User: The target is isochorismatase from Chromobacteriaceae.

Target sequence: MPGTALLIVDMQCGVVAAQPAAVRLEQVLDSLQLAIAKARQRGFPVIFVQHEEAGLERSSAAWQLHPALPATAADHFIGKRHGDSFCDTELAGLLQSLEVSRLWLGGCATDFCVDSTLRNAVSRGFQVTVIRDGHTTLPAFALSGEQVIDHFNAVWQATKATPQPLRVQAATAL

Starting antibody Fv, numbered sequentially along each chain: VH: QVQLQESGPGLVAPSQSLSITCTVSGFSLTENFLNWVRQPPGKGLEWLGMIFMRGSKEYNSALKSRLSISKDNSKSQVFLKMNSLHTDDTARYYCARGNITGLDYWGQGTTVTVSS VL: DIVLTQSPASLSASVGETVTITCRASGNIEDVLAWYQQKQGKSPQLLVYYEDKLEDGVPSRFSGSGSGTQYSLKINSLQPDDFGSYYCQHDDDGLTFGGGTKLEIK

A model of the two together, with the target as the first chain:
């Protein structure tokens, strides 16, 4: 049976709860709380990725996970300095040691770290399910944050030329 | 011990609004989500919507324009409002606790009849 | 949107018989399926979740099975208290119920 892990990217106070706050933040927190509960009930590992950069130092309140996420000491924590959660991190080694081949993916930002991580995971041969209502972004360039979320969900749903299936599912469907 | 109890108006005229209260005990609305489901006489179950732990909501897309769900965590109450009633809205209305395994606890339901 | 189609719509059986009720999904639902029992005049009760997991207190003569788009609920050695309606349910963009199967005493 392929092992599944829940991967939550950059849901940190300084990323999602700064000013302005990330789009649909309360809805995304509800979805991620549900995904975490479902992962634990099925015995799937929960992995939190936390980005580090100027303004998001490990010693800062901004770096901490959003307090609504029920992280525990039994969960896994990965630090990163690039958008892609695999880049120069122990993530690939951790997933291999846990015998994981399937990922449930959520977090921030939809069009940056989530997408970068998703594309690398897909190319590495993981079966990825992105949590349709479990990712968010900040006000961005030409599109509203809501348009970015909806657009990327549509793009991922339409993506078919992948080594393993890429799926888009609401947290309730996990 | 988990309990849910619906309280509603019984009889409502067409074009008016329906308000039902679900009072819960034995669990917290900040740690559980709540669903509304209805059942017309002699027919199957129809999901209406849900409210999550932090207050986000989902609705049956066919009914969304007429529905509103809200809650008061301190009173352990969840509220359903449905506008612009038709006789087809006659049903038994249930609240049910959602958890990660399905709808594990249901109220006894309250019957609402839409008639002039 | 996922549509759940239950069959049969109604079924007559005697106490002690074994019956099977089916639920077909319009797309792959990856075992995210629950079964509910509704006795005459009562609220529904959860029986099975995630395709084959029994809710606490449900007798082992109930069993769920299936995968992909086709799922079944089997009831061995029917008891008098088992007669009523049975619904499958999937979580997707909200919750979707099947149309139900009414199990009547012969």
């Amino acid at each position: 049976m392929p092992g599944t892990a829940l991967l939550i990217v950059d849901m940190q106070c300084g990323v999602v709860a700064a000013q302005p706050a990330a789009v649909r933040l309360e809805q995304v927190l509800d979805s991620l709380q549900l995904a975490i509960a479902k992962a634990r009930q099925r015995g799937f590992p929960v992995i939190f990725v936390q980005h580090e950069e100027a303004g998001l130092e490990r010693s800062s309140a901004a770096w901490q996970l959003h307090p609504a996420l029920p992280a525990t000491a039994a969960d896994h924590f990965i630090g990163k300095r690039h958008g892609d959660s695999f880049c120069d991190t122990e993530l690939a080694g951790l997933l291999q040691s846990l015998e994981v081949s399937r990922l449930w993916l959520g977090g921030c930002a939809t069009d940056f770290c989530v997408d970068s991580t998703l594309r690398n995971a897909v190319s590495r041969g993981f079966q990825v399910t992105v949590i349709r209502d479990g990712h968010t972004t900040l006000p961005a360039f030409a599109l509203s944050g809501e348009q970015v979320i909806d657009h990327f969900n549509a793009v991922w749903q339409a993506t078919k030329a992948t080594p393993q299936p890429l799926r888009v599912q609401a947290a309730t469907a996990l | 011990q988990v309990q849910l109890q619906e309280s509603g108006p019984g009889l409502v005229a067409p074009s008016q609004s329906l308000s039902i209260t679900c009072t819960v005990s034995g669990f917290s609305l900040t740690e559980n989500f709540l669903n509304w489901v209805r059942q017309p006489p002699g027919k199957g179950l129809e999901w209406l919507g849900m409210i999550f732990m932090r207050g986000s909501k989902e609705y049956n897309s066919a009914l969304k324009s007429r529905l509103s769900i809200s809650k008061d965590n301190s009173k352990s109450q969840v509220f359903l409002k449905m506008n612009s009633l038709h006789t087809d809205d006659t049903a038994r209305y249930y609240c049910a606790r959602g958890n990660i395994t399905g709808l594990d606890y249901w109220g006894q339901g309250t019957t609402v009849t839409v008639s002039s | 949107d996922i549509v759940l189609t239950q069959s049969p719509a109604s079924l007559s059986a005697s106490v002690g018989e074994t019956v099977t009720i089916t639920c077909r999904a319009s797309g792959n639902i990856e075992d995210v399926l629950a079964w509910y029992q509704q006795k005459q005049g009562k609220s529904p009760q959860l029986l099975v979740y995630y395709e084959d997991k029994l809710e606490d207190g449900v007798p082992s003569r109930f069993s769920g099975s299936g995968s992909g788009t086709q799922y079944s609920l089997k009831i061995n050695s029917l008891q008098p208290d088992d007669f009523g309606s049975y619904y499958c349910q999937h979580d997707d963009d909200g919750l979707t119920f099947g149309g139900g199967t009414k199990l009547e005493i012969k």

Reply: All structures and binding effects discussed here are predicted, not measured.

User: What does heavy S56->F do as a first step?

Reply: The modelled interface deteriorates sharply. Serine hydrogen-bonds to target D30 through both side chain and backbone. Phenylalanine still rests against target Q27 but loses both bonds, and heavy M53 loses its own bond to D30. That carboxylate seems to need a small donor here.

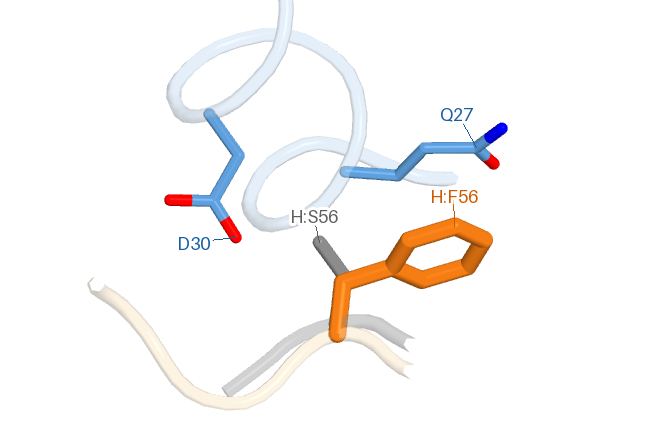
Heavy S56->F beside target Q27 and D30, with the old side chain gray, the new one orange and target residues blue. These views use one predicted model apiece and draw its polar contacts as dashes; the text goes by what most predictions agree on, which may be fewer bonds.

User: What about heavy F52->R?

Reply: The predicted effect is strongly negative. Phenylalanine lies against target D30 and T172, whereas arginine contacts only D30. Despite the nearby acid, the position appears to prefer a nonpolar ring.

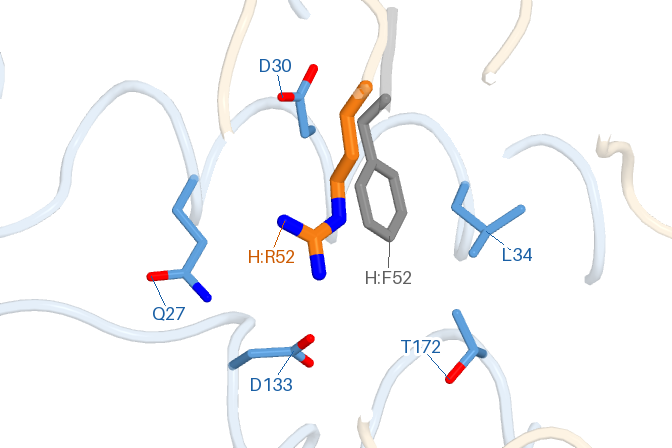
Heavy F52->R with target D30, L34 and T172.

User: Suppose heavy F52->R comes with heavy S56->L and light Y50->R?

Reply: Again the modelled interface deteriorates badly. Heavy R52 gains a salt bridge to target D133 but leaves T172, heavy L56 gives up the hydrogen bonds to target D30, and light R50 puts positive charge beside target R42. Their individual costs cannot be separated in this step.

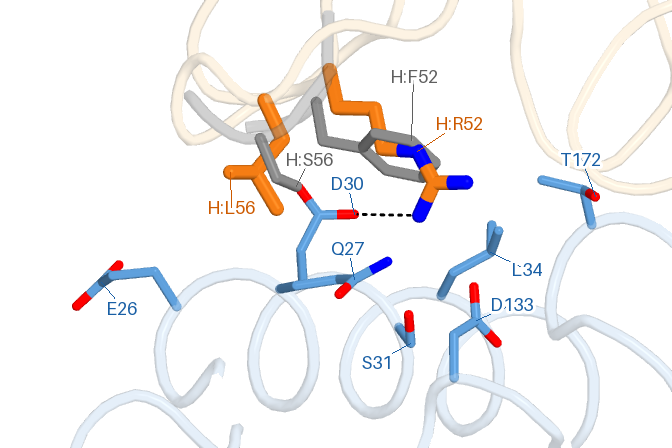
Heavy F52->R and S56->L among target Q27, D30, D133 and T172.

User: And light Y50->R alone?

Reply: The predicted effect is about neutral, so the start remains the working design. Like tyrosine, arginine lies against target R42. The adjacent like charges seem tolerated, as does the loss of light E30's salt bridge to target R102.

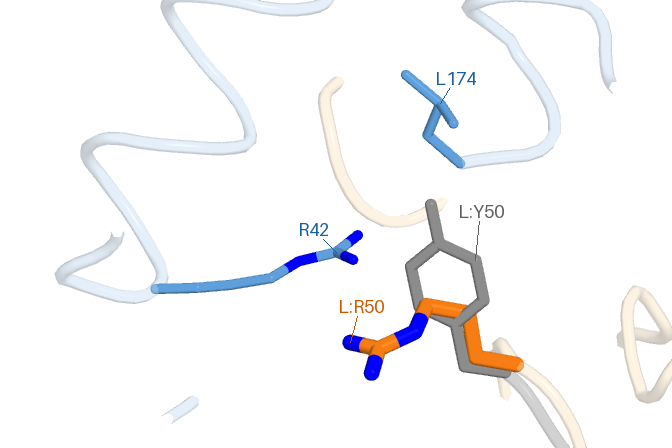
Light Y50->R near target R42 and L174, with the old binder overlaid on the new pose.

User: How do heavy G55->H, light V32->L and light D91->Y fare together?

Reply: Their predicted effect is very negative, and no reliable pose emerges. Originally, heavy G55 grazes target D30, while light V32 and D91 contact target A173 and T172, respectively. Every replacement is larger, so crowding is possible, but there are no dependable new contacts to confirm it.

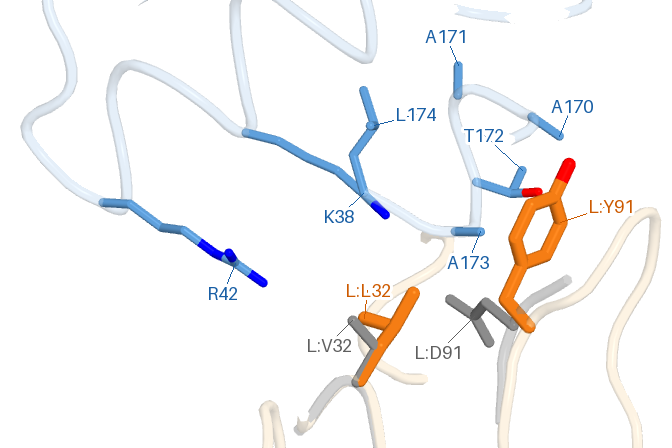
Light D91->Y and V32->L overlaid on the earlier pose, near target T172 and A173.

User: What happens with heavy I100->P?

Reply: The modelled interface improves, and this becomes the working design. Proline keeps isoleucine's contacts with target A37, K38 and Q41. Elsewhere, heavy G55 gains a backbone hydrogen bond to target D30, heavy R54 reaches target Q33, and heavy F52 trades target T172 for L34. Proline may stiffen CDR-H3 in a shape that seats the antibody better along this helix.

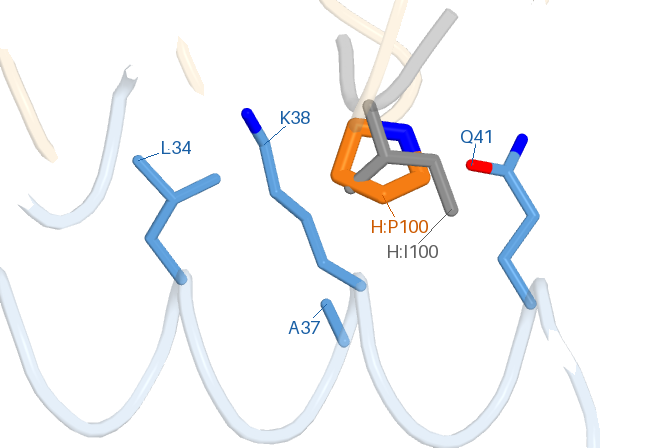
Heavy I100->P against target A37, K38 and Q41.

User: Next, heavy F33->L, heavy R54->Y and light Y50->E?

Reply: The modelled interface deteriorates greatly. Heavy L33 only skims target L34, where phenylalanine packs properly, and heavy Y54 forfeits arginine's salt bridge to target E26. Light E50 gains a bridge to target R42, apparently too little to compensate.

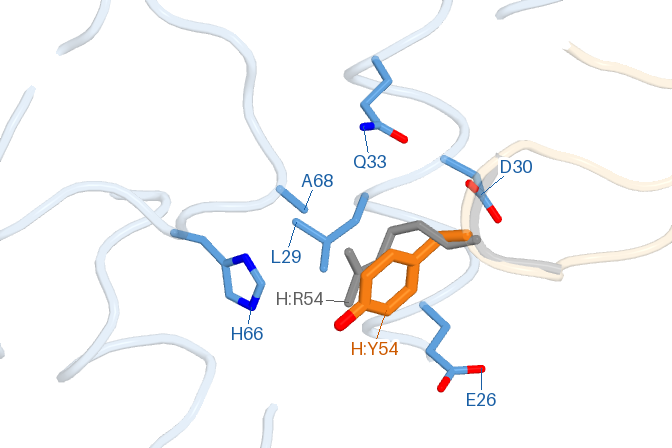
Heavy R54->Y with target E26, L29, D30 and A68.

User: What about heavy E31->S, F33->I and E58->K?

Reply: The predicted effect is positive, and all three join the working design. Heavy K58 replaces a like-charge pairing with a salt bridge to target D133, and also contacts target T172. Heavy I33 preserves the packing against target L34, while heavy position 31 makes no lasting contact either way. The charge reversal is a plausible cause, though it is not isolated.

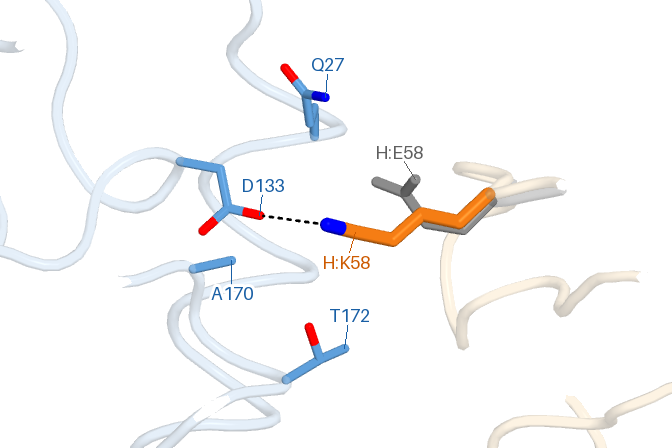
Heavy E58->K near target D133 and T172.

User: And heavy S56->G with light Y50->P and D92->E?

Reply: This step has a large negative predicted effect. Heavy G56 keeps the backbone bond to target D30 but lacks serine's hydroxyl bond. Light P50 abandons target R42 and L174. Light E92 adds a backbone hydrogen bond with target A173, which seemingly cannot offset the losses.

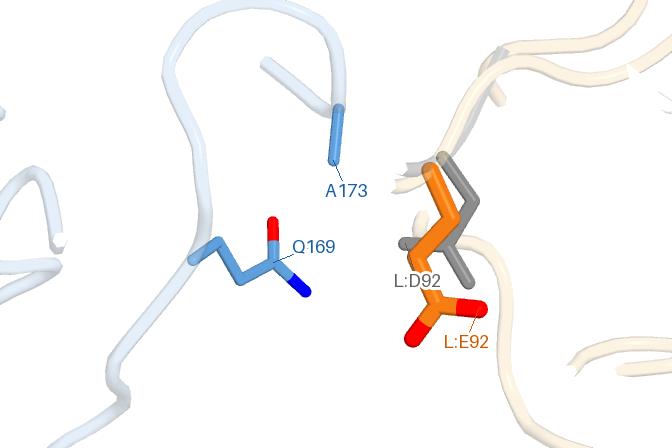
Light D92->E beside target Q169 and A173.

User: What does light L95->M do?

Reply: The modelled interface is essentially unchanged, and the working design keeps leucine. Neither side chain consistently touches the target. Heavy F52 loses contact with target T172 at no evident cost.

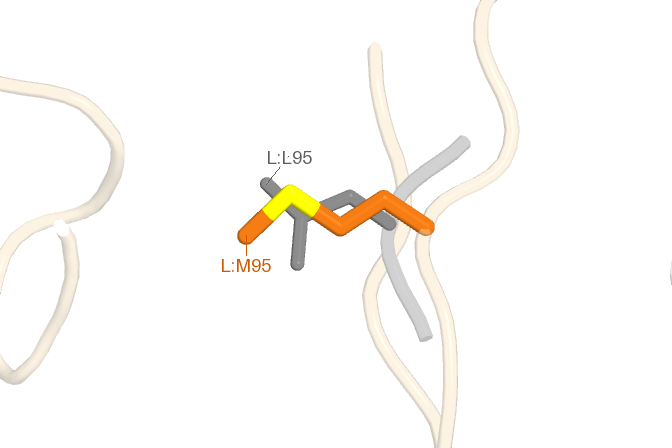
Light L95->M, with no target residue near enough to draw.

User: How about heavy F52->H?

Reply: The modelled interface deteriorates severely, leaving no trustworthy pose. Phenylalanine spans target D30, L34 and T172 in the working design. Histidine's smaller, more polar ring probably cannot replace that packing.

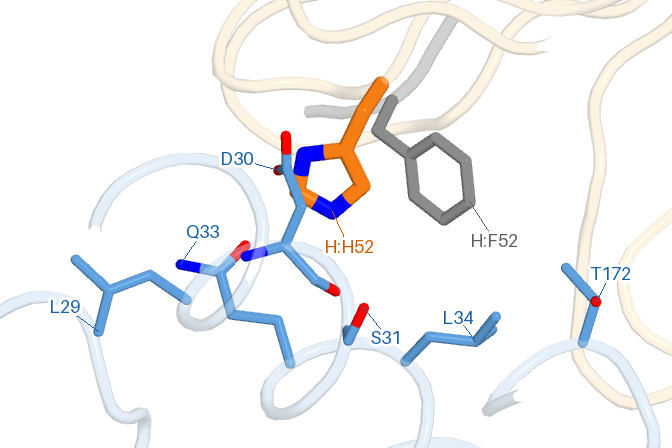
Heavy F52->H overlaid on the earlier pose, with target D30, L34 and T172.

User: And heavy F52->Y, heavy T101->S and light D93->A?

Reply: The predicted effect is negative. Heavy Y52 retains target D30 but loses L34 and T172, while heavy S101 exchanges packing for a hydrogen bond at target Q41. Light A93 bonds to target T172 through its backbone, and light D92 takes over the salt bridge to target R132. Heavy K58 also loses its bridge to target D133, so no single cause stands out.

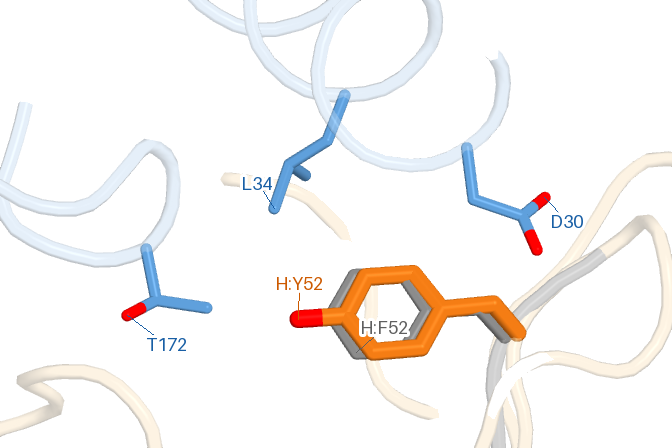
Heavy F52->Y among target D30, L34 and T172.

User: What comes of light V32->Y?

Reply: The modelled interface deteriorates markedly. Valine only brushes target A173 and L174, whereas tyrosine contacts target R42 and L174 and hydrogen-bonds to R42. However, light Y49 and Y50 lose their hydrogen bonds to target Q41 and L174, respectively, suggesting that the ring disrupts its neighbours.

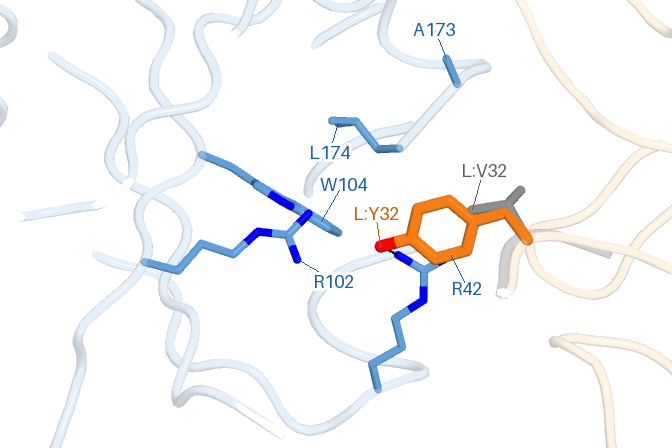
Light V32->Y with target R42, A173 and L174.

User: What about heavy S56->N, P100->H and T101->Y?

Reply: Together they have a strongly negative predicted effect. The pose shifts, and none of the new residues holds a stable contact, surrendering these positions' grip on target Q27, D30, A37, K38 and Q41. The added bulk may not fit against the helix.

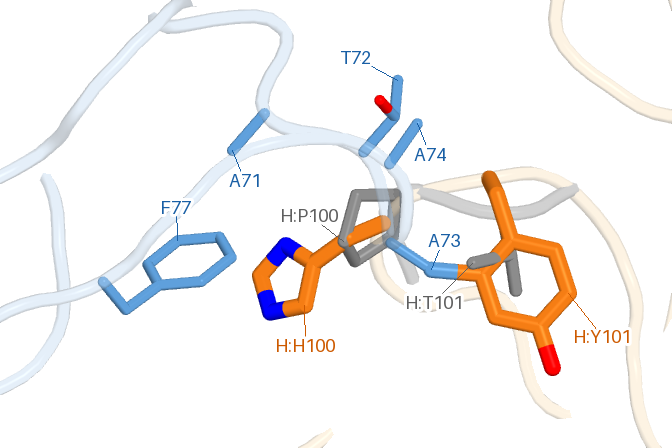
Heavy P100->H and T101->Y with target A71, T72, A73, A74 and F77, the old binder overlaid on the new pose.

User: And heavy R54->V, heavy S56->N and light D91->E?

Reply: Here the modelled interface deteriorates steeply, and the pose is uncertain. Valine cannot reproduce heavy R54's salt bridge to target E26, and asparagine may fit target D30 less well than serine. Light D91 only grazes target T172 and A173 beforehand, and that edit's share is unclear.

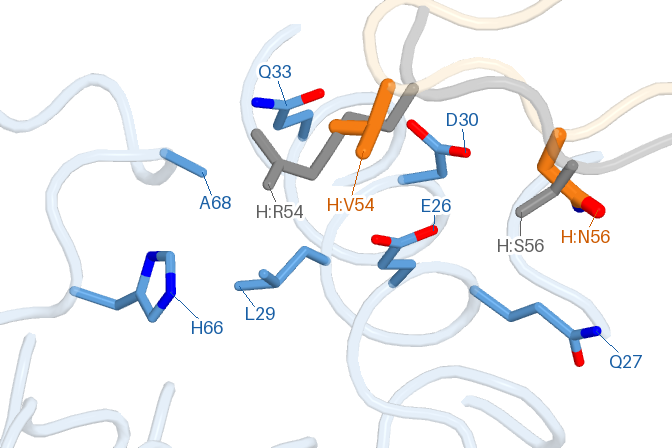
Heavy R54->V and S56->N with target E26, Q27 and D30.

User: Which design is best overall?

Reply: The working design carrying heavy E31->S, F33->I, E58->K and I100->P. Its modelled interface improves greatly over the start, and the pose is confidently predicted.

Its sequence: VH: QVQLQESGPGLVAPSQSLSITCTVSGFSLTSNILNWVRQPPGKGLEWLGMIFMRGSKKYNSALKSRLSISKDNSKSQVFLKMNSLHTDDTARYYCARGNPTGLDYWGQGTTVTVSS VL: DIVLTQSPASLSASVGETVTITCRASGNIEDVLAWYQQKQGKSPQLLVYYEDKLEDGVPSRFSGSGSGTQYSLKINSLQPDDFGSYYCQHDDDGLTFGGGTKLEIK

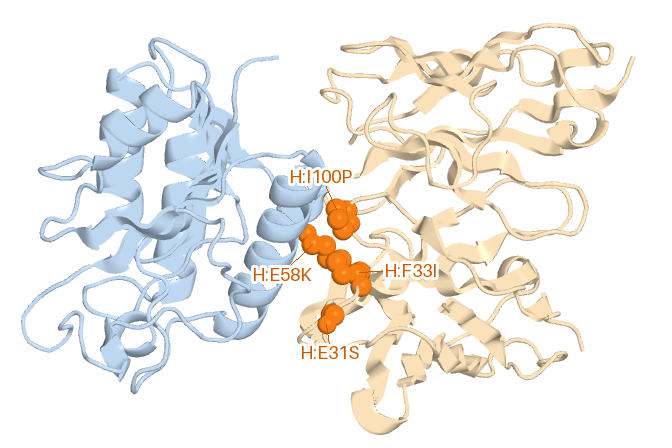
The final complex, with the target pale blue, the binder pale orange and side chains that differ from the start as orange spheres.

User: What does this target want from a binder?

Reply: The predictions favor a CDR-H2 that surrounds target D30 with backbone hydrogen bonds from heavy positions 53 to 56, plus a small hydroxyl at heavy S56. Beside it, they favor a nonpolar ring at heavy F52. Further along the helix, heavy I33 covers target L34, and proline is preferred to isoleucine at heavy 100.

Complementary charges ring the favored interface: heavy R54 and K58 meet target E26 and D133, light E30 meets target R102 and R167, and light D93 meets target R132. None of these is edited alone, so their separate worth is uncertain.

The predictions argue against polar replacements at heavy 52, replacing heavy S56, and a bulky ring at light 32. They also warn against gaining one new contact at the expense of established hydrogen bonds.